# A minibinder for a Terriglobus roseus response regulator

Our target was a Terriglobus roseus response regulator with CheY-like receiver, AAA-type ATPase and DNA-binding domains, and the sequence here may cover just one domain.

Target sequence: MQFTGVRAFVVDDDVIVASTLAAILRLHGFAVRYYIDPTEALADALVDPPNLLVSDVIMPILSGIDLALQIKALCPDCKILLFSGQADTVDFVQDAQRVDANLHIMPKPMKPSMLLEVISQKLMQN

Starting binder: SMSKEEKVAKAVFDFLEKNKDKLSKKEQEKIIDFILKDPDNFLDHTIDFVKDLGLDDEKREILYQLFGIVKEIMQ

Modelled complex:
Amino acid sequence: MQFTGVRAFVVDDDVIVASTLAAILRLHGFAVRYYIDPTEALADALVDPPNLLVSDVIMPILSGIDLALQIKALCPDCKILLFSGQADTVDFVQDAQRVDANLHIMPKPMKPSMLLEVISQKLMQN
Amino acid sequence: SMSKEEKVAKAVFDFLEKNKDKLSKKEQEKIIDFILKDPDNFLDHTIDFVKDLGLDDEKREILYQLFGIVKEIMQ
């Protein structure tokens, strides 16, 4: 499936994860920028918001949930996909979903094939 | 007629030969084994593979180009 013209931000403080996910999304036609610093992703979103944000939840300085909420305030139509690890994030995740029920949060470890399937479904909505 | 798997193998070997000065022989062998073990599904294992191999930015970009070649054949 090809997503030509769809702009995506990939945010993860692990450069291998961010760069590899970005490469995989580019193979499917996305115009992708990746970031290891969520504050740089937010600064770029202020200038030119993405259509899709794929982000880790737990990151230094600015969480993926806070990043997503700020990007959605700028661009309400942006599709959000977050990755959450261990049970220690469950309460944090539930609190975020009370604020915005449209936050889609997936468990780690991330499988790129599953990620692409979910992205396809979210982009077909609306 | 060549199967998709045979086309992938040829493409992987040809690509790595063109880039042999940029990747060690050991890195090339690991990349060959990684892709050819499961050319339909290797992308799901890429993050762990890249972490384990320890590729720098330049080498990762070379690998990402190869992924595109393989994916185009397997489609």
């Amino acid at each position: 499936m090809q997503f030509t013209g769809v702009r995506a931000f990939v945010v993860d403080d692990d450069v291998i994860v961010a760069s590899t996910l970005a490469a995989i999304l580019r193979l499917h036609g996305f115009a992708v920028r990746y970031y290891i610093d969520p504050t740089e992703a937010l600064a770029d979103a202020l200038v030119d918001p993405p259509n899709l944000l794929v982000s880790d939840v737990i990151m230094p300085i600015l969480s993926g949930i806070d990043l997503a909420l700020q990007i959605k305030a700028l661009c309400p139509d942006c599709k959000i996909l977050l990755f959450s690890g261990q049970a220690d994030t469950v309460d944090f995740v539930q609190d975020a979903q009370r604020v915005d029920a449209n936050l889609h949060i997936m468990p780690k470890p991330m499988k790129p094939s599953m990620l692409l399937e979910v992205i396809s479904q979210k982009l077909m909505q609306n | 007629s060549m199967s998709k798997e045979e086309k992938v193998a040829k493409a992987v070997f040809d690509f790595l030969e063109k880039n042999k000065d940029k990747l060690s022989k050991k890195e090339q062998e690991k990349i060959i084994d990684f892709i050819l073990k499961d050319p339909d599904n290797f992308l799901d294992h890429t993050i762990d593979f890249v972490k384990d191999l320890g590729l720098d930015d330049e080498k990762r970009e070379i690998l990402y180009q190869l992924f595109g070649i393989v994916k185009e054949i397997m489609q």

Every structure and binding effect that follows was computed rather than measured.

## Where helices 3 and 4 meet the target

Let's begin in the binder's third helix with D44Q, which was predicted to be severely damaging. D44 had rested against the target's P112 and S113, hydrogen bonding to both the side chain and the backbone of that serine. With glutamine, the binder could not be placed reliably. A short carboxylate is a good partner for hydroxyl and backbone NH groups, and the longer, neutral amide probably could not reproduce that fit.

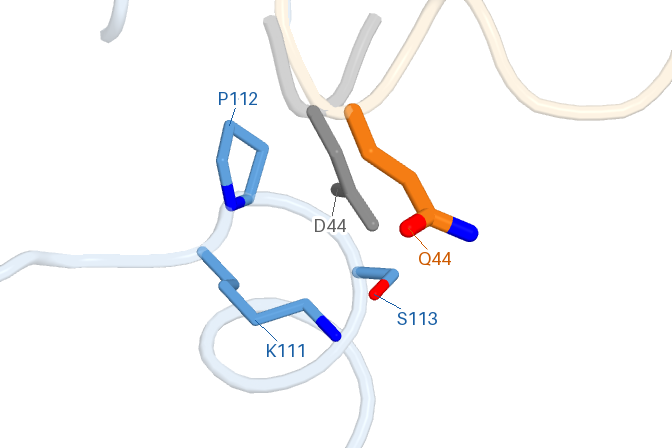
D44Q laid onto the earlier pose near target K111, P112 and S113, with the old side chain gray, the new one orange and target residues blue. These views use one predicted model apiece and draw its polar contacts as dashes; a bond that most other predictions lack is treated as absent in the text.

R60N, in helix 4, was predicted to be tolerated, with no real change. The arginine had hydrogen bonded to the target's S19, whereas asparagine only grazed target I16. Binder T46 also lost touch with target T20. Apparently neither lost contact was essential, but with nothing gained, the starting sequence remained the working design.

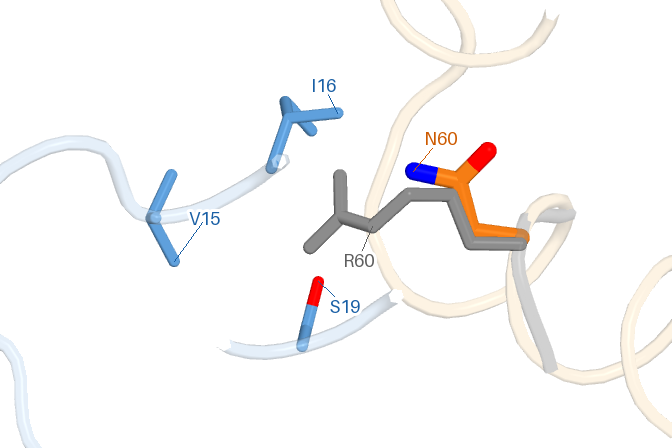
R60N beside target V15, I16 and S19.

Back in helix 3, L43S was predicted to be highly damaging. The leucine had leaned on the target's L27, and the serine mutant had no dependable bound arrangement. A small polar side chain would presumably leave that greasy surface poorly covered.

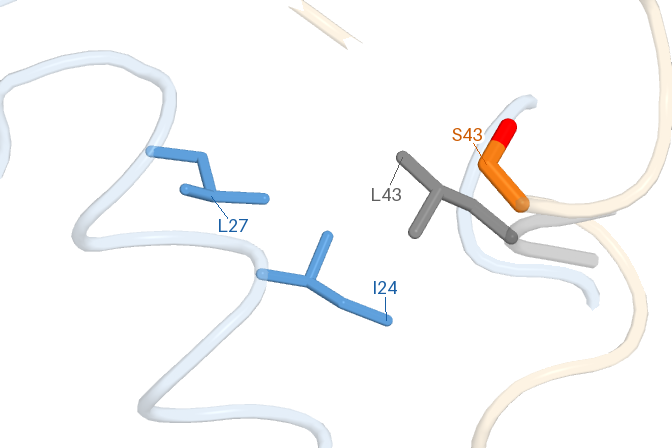
L43S superimposed on the earlier pose, with target I24 and L27.

The prediction for Y64L, in helix 4, was damaging. Tyrosine had done double duty, packing against the target's S19, T20 and A23 while hydrogen bonding to S19 and T20, including the backbone of T20. Leucine reached only A23, and binder T46 came away from target T20. This patch seemed to suit a ring that carried a polar tip.

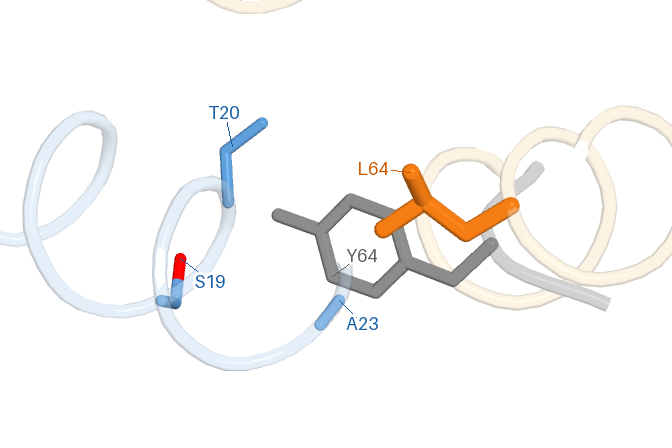
Y64L next to target S19, T20 and A23.

D44Y was predicted to be very damaging. Where aspartate had bonded to target S113, the tyrosine mutant gave no trustworthy complex. Tyrosine can form hydrogen bonds too, but like glutamine it is longer and uncharged, which again suggested a need for the compact acid.

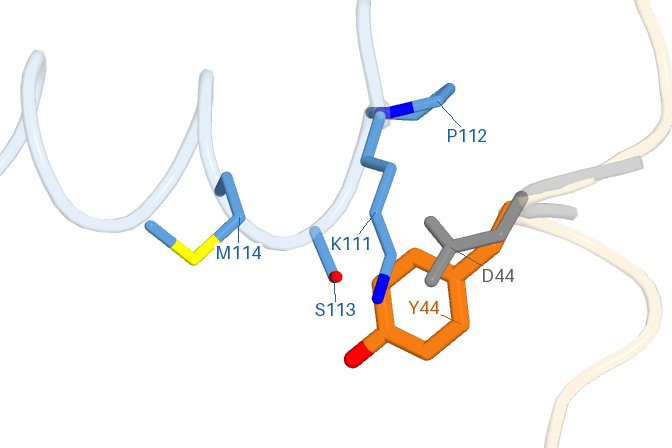
D44Y overlaid on the earlier pose, near target K111, P112, S113 and M114.

For L43K, the predicted effect was severely damaging. The leucine's contact with target L27 gave way to an uncertain placement of the whole binder. Lysine has plenty of length, so taken with the serine result, this pointed to a need for hydrophobic character as well as size.

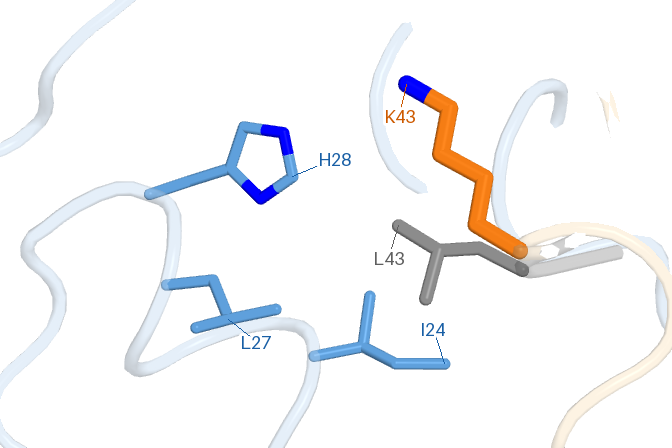
L43K laid onto the earlier pose, facing target I24, L27 and H28.

R60I and Y64W, made together in helix 4, were predicted to be damaging. Isoleucine gave up the arginine's bond to target S19 and found no lasting partner. Tryptophan spread over target T20, A23, I24 and L27 but lacked the tyrosine's hydrogen bonds, and binder D44 stopped packing against target S113. Since R60N had been tolerated, we might suspect the tryptophan, although this mutant could not separate the two substitutions.

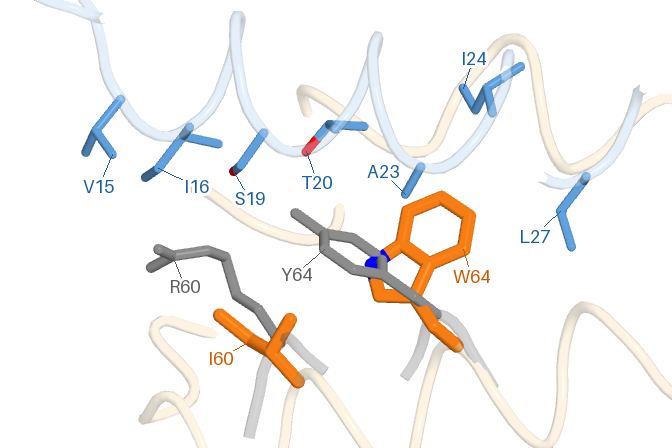
R60I and Y64W among target V15, I16, S19, T20, A23, I24 and L27.

## Around the target's D14 to H28 stretch

K51H, in helix 3, was predicted to be advantageous. Lysine had formed a salt bridge with the target's D14 and lain against target I16. Histidine kept both partners, now meeting D14 through a hydrogen bond. Perhaps its compact ring held these contacts at less cost than a flexible lysine, and a salt bridge exposed to water is often worth little. This mutant became the working design.

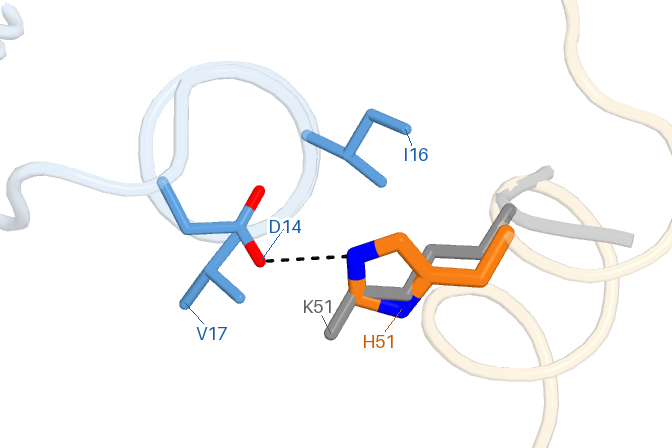
K51H with target D14, I16 and V17.

On that background, Y64I was predicted to be strongly damaging. Like leucine, isoleucine touched only target A23 and lost the tyrosine's hydrogen bonds to target S19 and T20. The disturbance also reached helix 3: binder L43 left target L27, binder D44 left target P112, and binder T46 shifted from target T20 to I24. The tyrosine may therefore have helped to seat both helices.

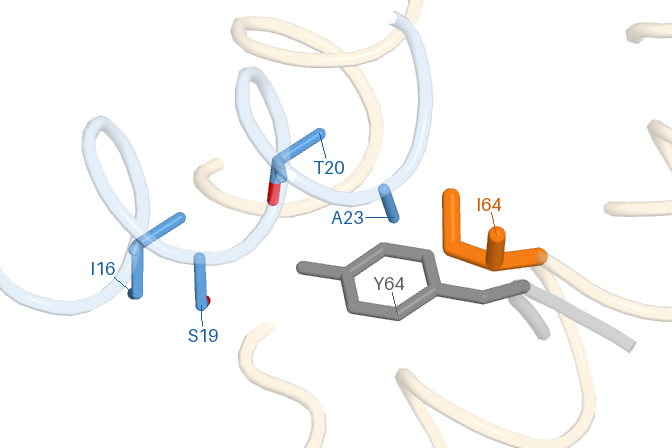
Y64I near target I16, S19, T20 and A23.

The pair I47F and R60T was predicted to be severely damaging. In the working design, I47 in helix 3 nestled against the target's V17, T20 and L21, while R60 lay on target I16 and bonded to S19. The mutant had no credible docked position. A rigid phenyl ring might have crowded the isoleucine's site, but it was never tested without the threonine.

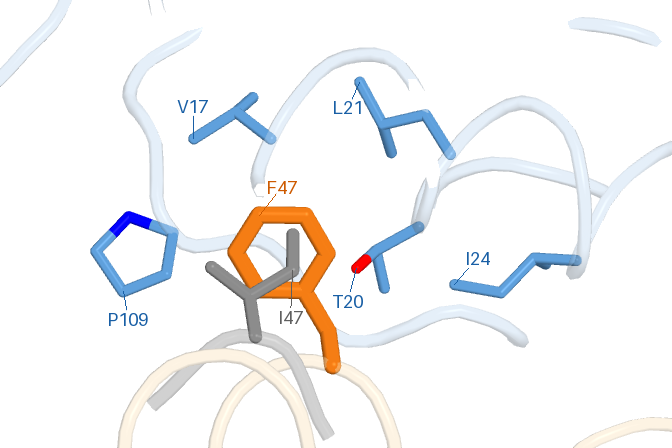
I47F amid target V17, T20, L21, I24 and P109.

K71R, further along helix 4, was predicted to be highly damaging. Lysine had lain across the target's L27 and H28, and with arginine the binding mode became uncertain even though the charge was unchanged. The broader guanidinium group may have fitted poorly, though the contacts did not show why the effect was so large.

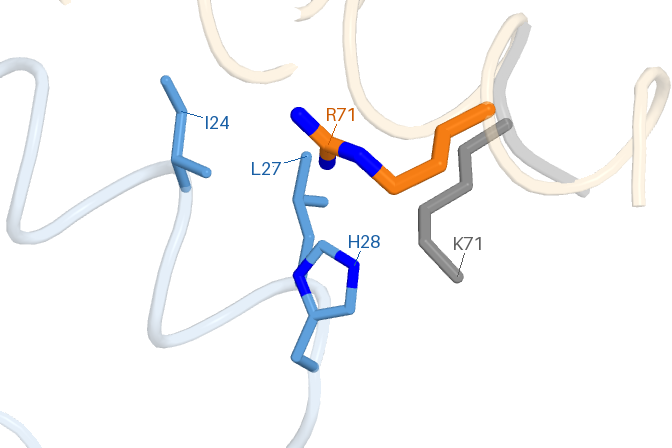
K71R superimposed on the earlier pose, beside target I24, L27 and H28.

Combining L43G with I47M was predicted to be very damaging. Binder L43 had covered target I24 and L27, and binder I47 had covered target V17, T20 and L21. With both replaced, no convincing complex emerged. Glycine removes the side chain and tends to loosen a helix, and other replacements of L43 had already been costly, so we could not tell what methionine alone would have done.

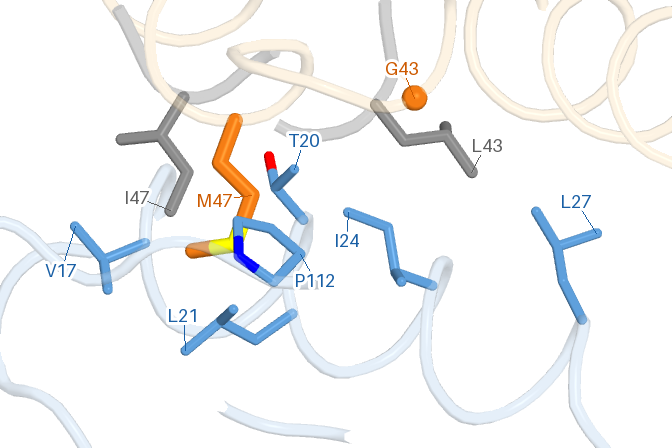
L43G and I47M overlaid on the earlier pose, with target V17, T20, L21, I24, L27 and P112.

T46A, in helix 3, was predicted to be advantageous. Threonine had pressed on the target's T20, while alanine only brushed target T20 and I24, so added packing could hardly explain the gain. Alanine favors a helix more than threonine does, and it may also have relieved crowding or spared a hydroxyl from burial. It joined H51 in the working design.

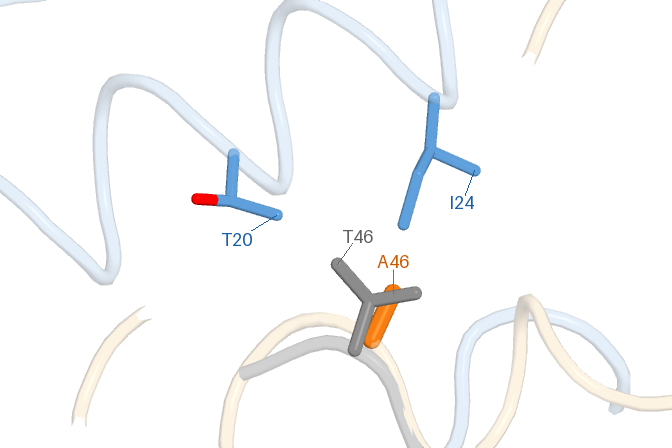
T46A facing target T20 and I24.

## The edges and middle of the contact face

D44L was predicted to be severely damaging. The aspartate had by now been packing against target K111 while keeping its bonds to target S113, and the leucine mutant could not be positioned with any certainty. Leucine branches much as aspartate does, but its side chain cannot form hydrogen bonds. A short side chain was apparently not enough without the acid's chemistry.

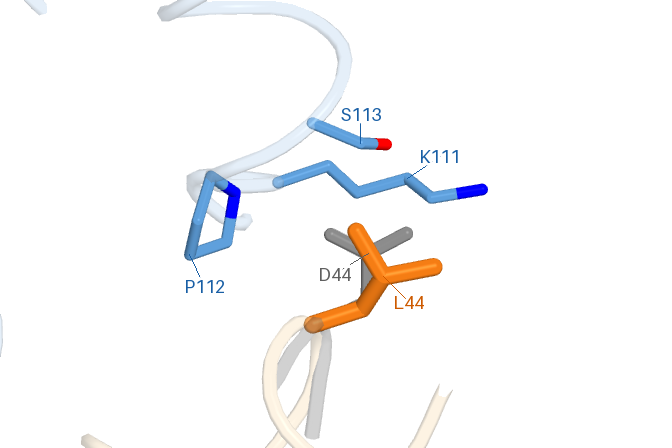
D44L laid onto the earlier pose, near target K111, P112 and S113.

For R60K, the prediction was damaging. Lysine lay against target I16 and hydrogen bonded to target S19, just as arginine had, so the contacts did not explain the loss. Recall that asparagine had been tolerated on an earlier background without that bond. Neither charge nor the bond to S19 was a good guide here.

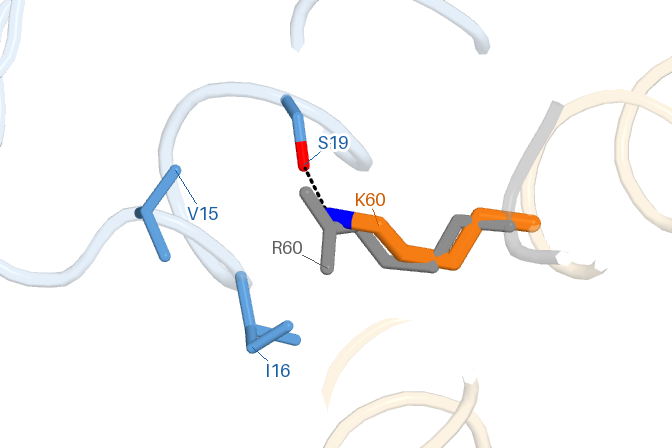
R60K alongside target V15, I16 and S19.

Together, F13K and V50F were predicted to be advantageous. Binder position 13, in helix 1, made no sustained contact with the target as either residue. At position 50, in helix 3, valine had touched target I16, and phenylalanine settled against target T20 instead. The ring may have used space opened by T46A one turn away, but the lysine could have acted through the binder's fold or charge, so the credit belonged to the pair. Both entered the working design.

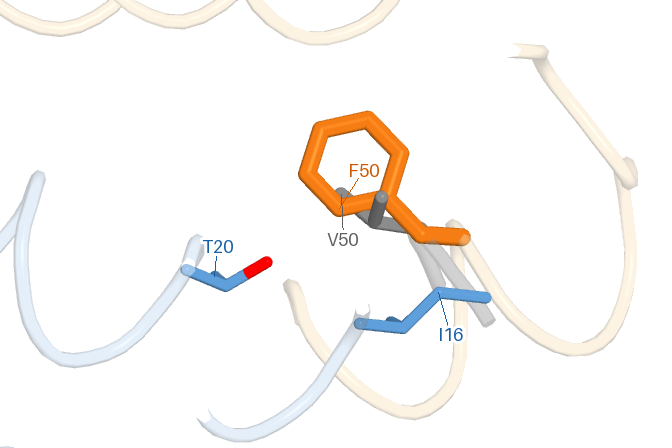
V50F with target I16 and T20.

D44K with K71F was predicted to be strongly damaging. Binder D44 had packed on target K111 and P112 and bonded to S113, and binder K71 had rested on target L27 and H28. The double mutant lacked a reliable bound structure. Reversing the charge beside target K111, at a position already so sensitive, could have been enough, which left the phenylalanine's own effect unknown.

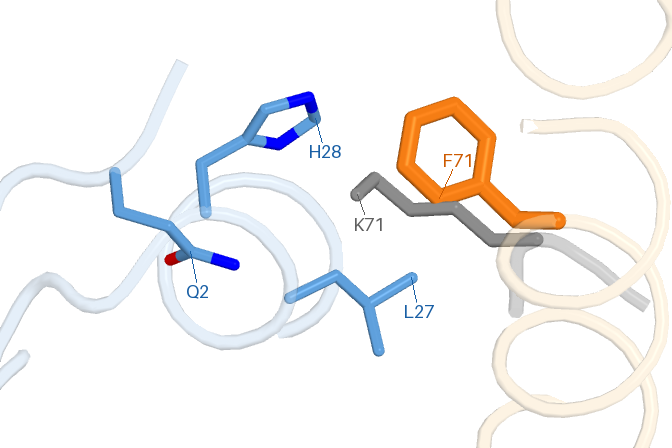
K71F superimposed on the earlier pose, near target Q2, L27 and H28.

K71T was predicted to be tolerated, making little difference. In place of the lysine's packing on target L27 and H28, threonine just skimmed L27. So neither the charge nor the full contact appeared necessary, and the trouble with arginine had more plausibly come from its bulk. The working design kept its lysine.

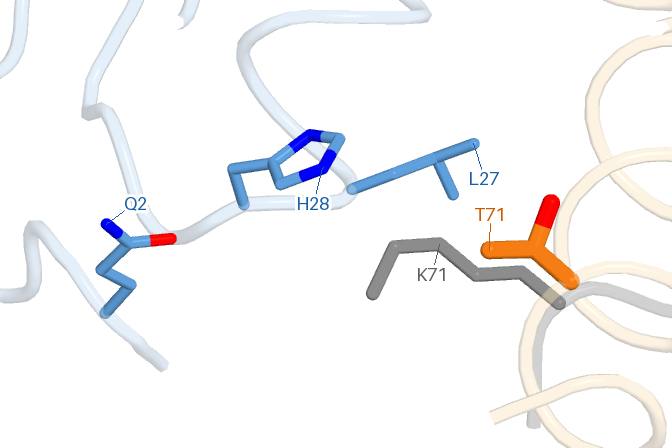
K71T beside target Q2, L27 and H28.

## What this surface asked of a binder

The best design carried F13K, T46A, V50F and K51H. It was predicted to bind far better than the starting design, with a confidently modelled interface.

Final binder: SMSKEEKVAKAVKDFLEKNKDKLSKKEQEKIIDFILKDPDNFLDHAIDFFHDLGLDDEKREILYQLFGIVKEIMQ

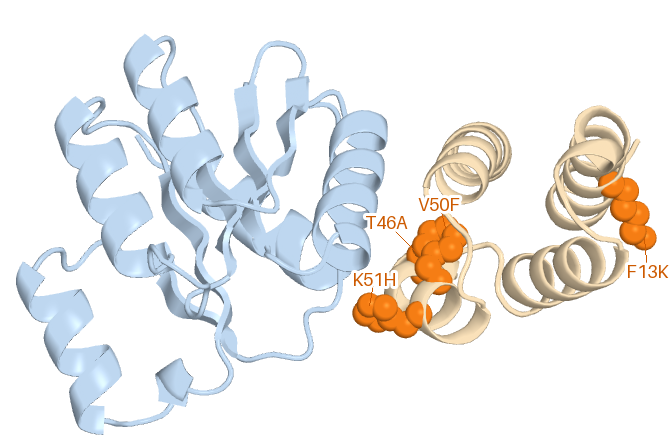
The whole final complex, with the target pale blue, the binder pale orange and the side chains that differ from the start as orange spheres.

So what should we take away? The predictions favored keeping binder D44, Y64 and L43 as the mainstays of the interface. Position 44 called for a short acid bonded to target S113, and longer, greasy or positive replacements fared badly. Position 64 called for tyrosine, packing on and bonding to target S19 and T20, which aliphatic residues could not match. Position 43 needed a hydrophobic side chain near target I24 and L27, rather than a small or charged one. Binder I47, against target V17, T20 and L21, also looked worth keeping, though it was only ever changed in pairs.

Around these, the predictions favored a small alanine at binder position 46, histidine at 51 facing target D14 and I16, and phenylalanine at 50 against target T20, with lysine at 13 as its companion. Binder positions 60 and 71 each accepted a smaller polar residue, but the swaps to avoid there were the ones that looked safest: lysine for R60 and arginine for K71.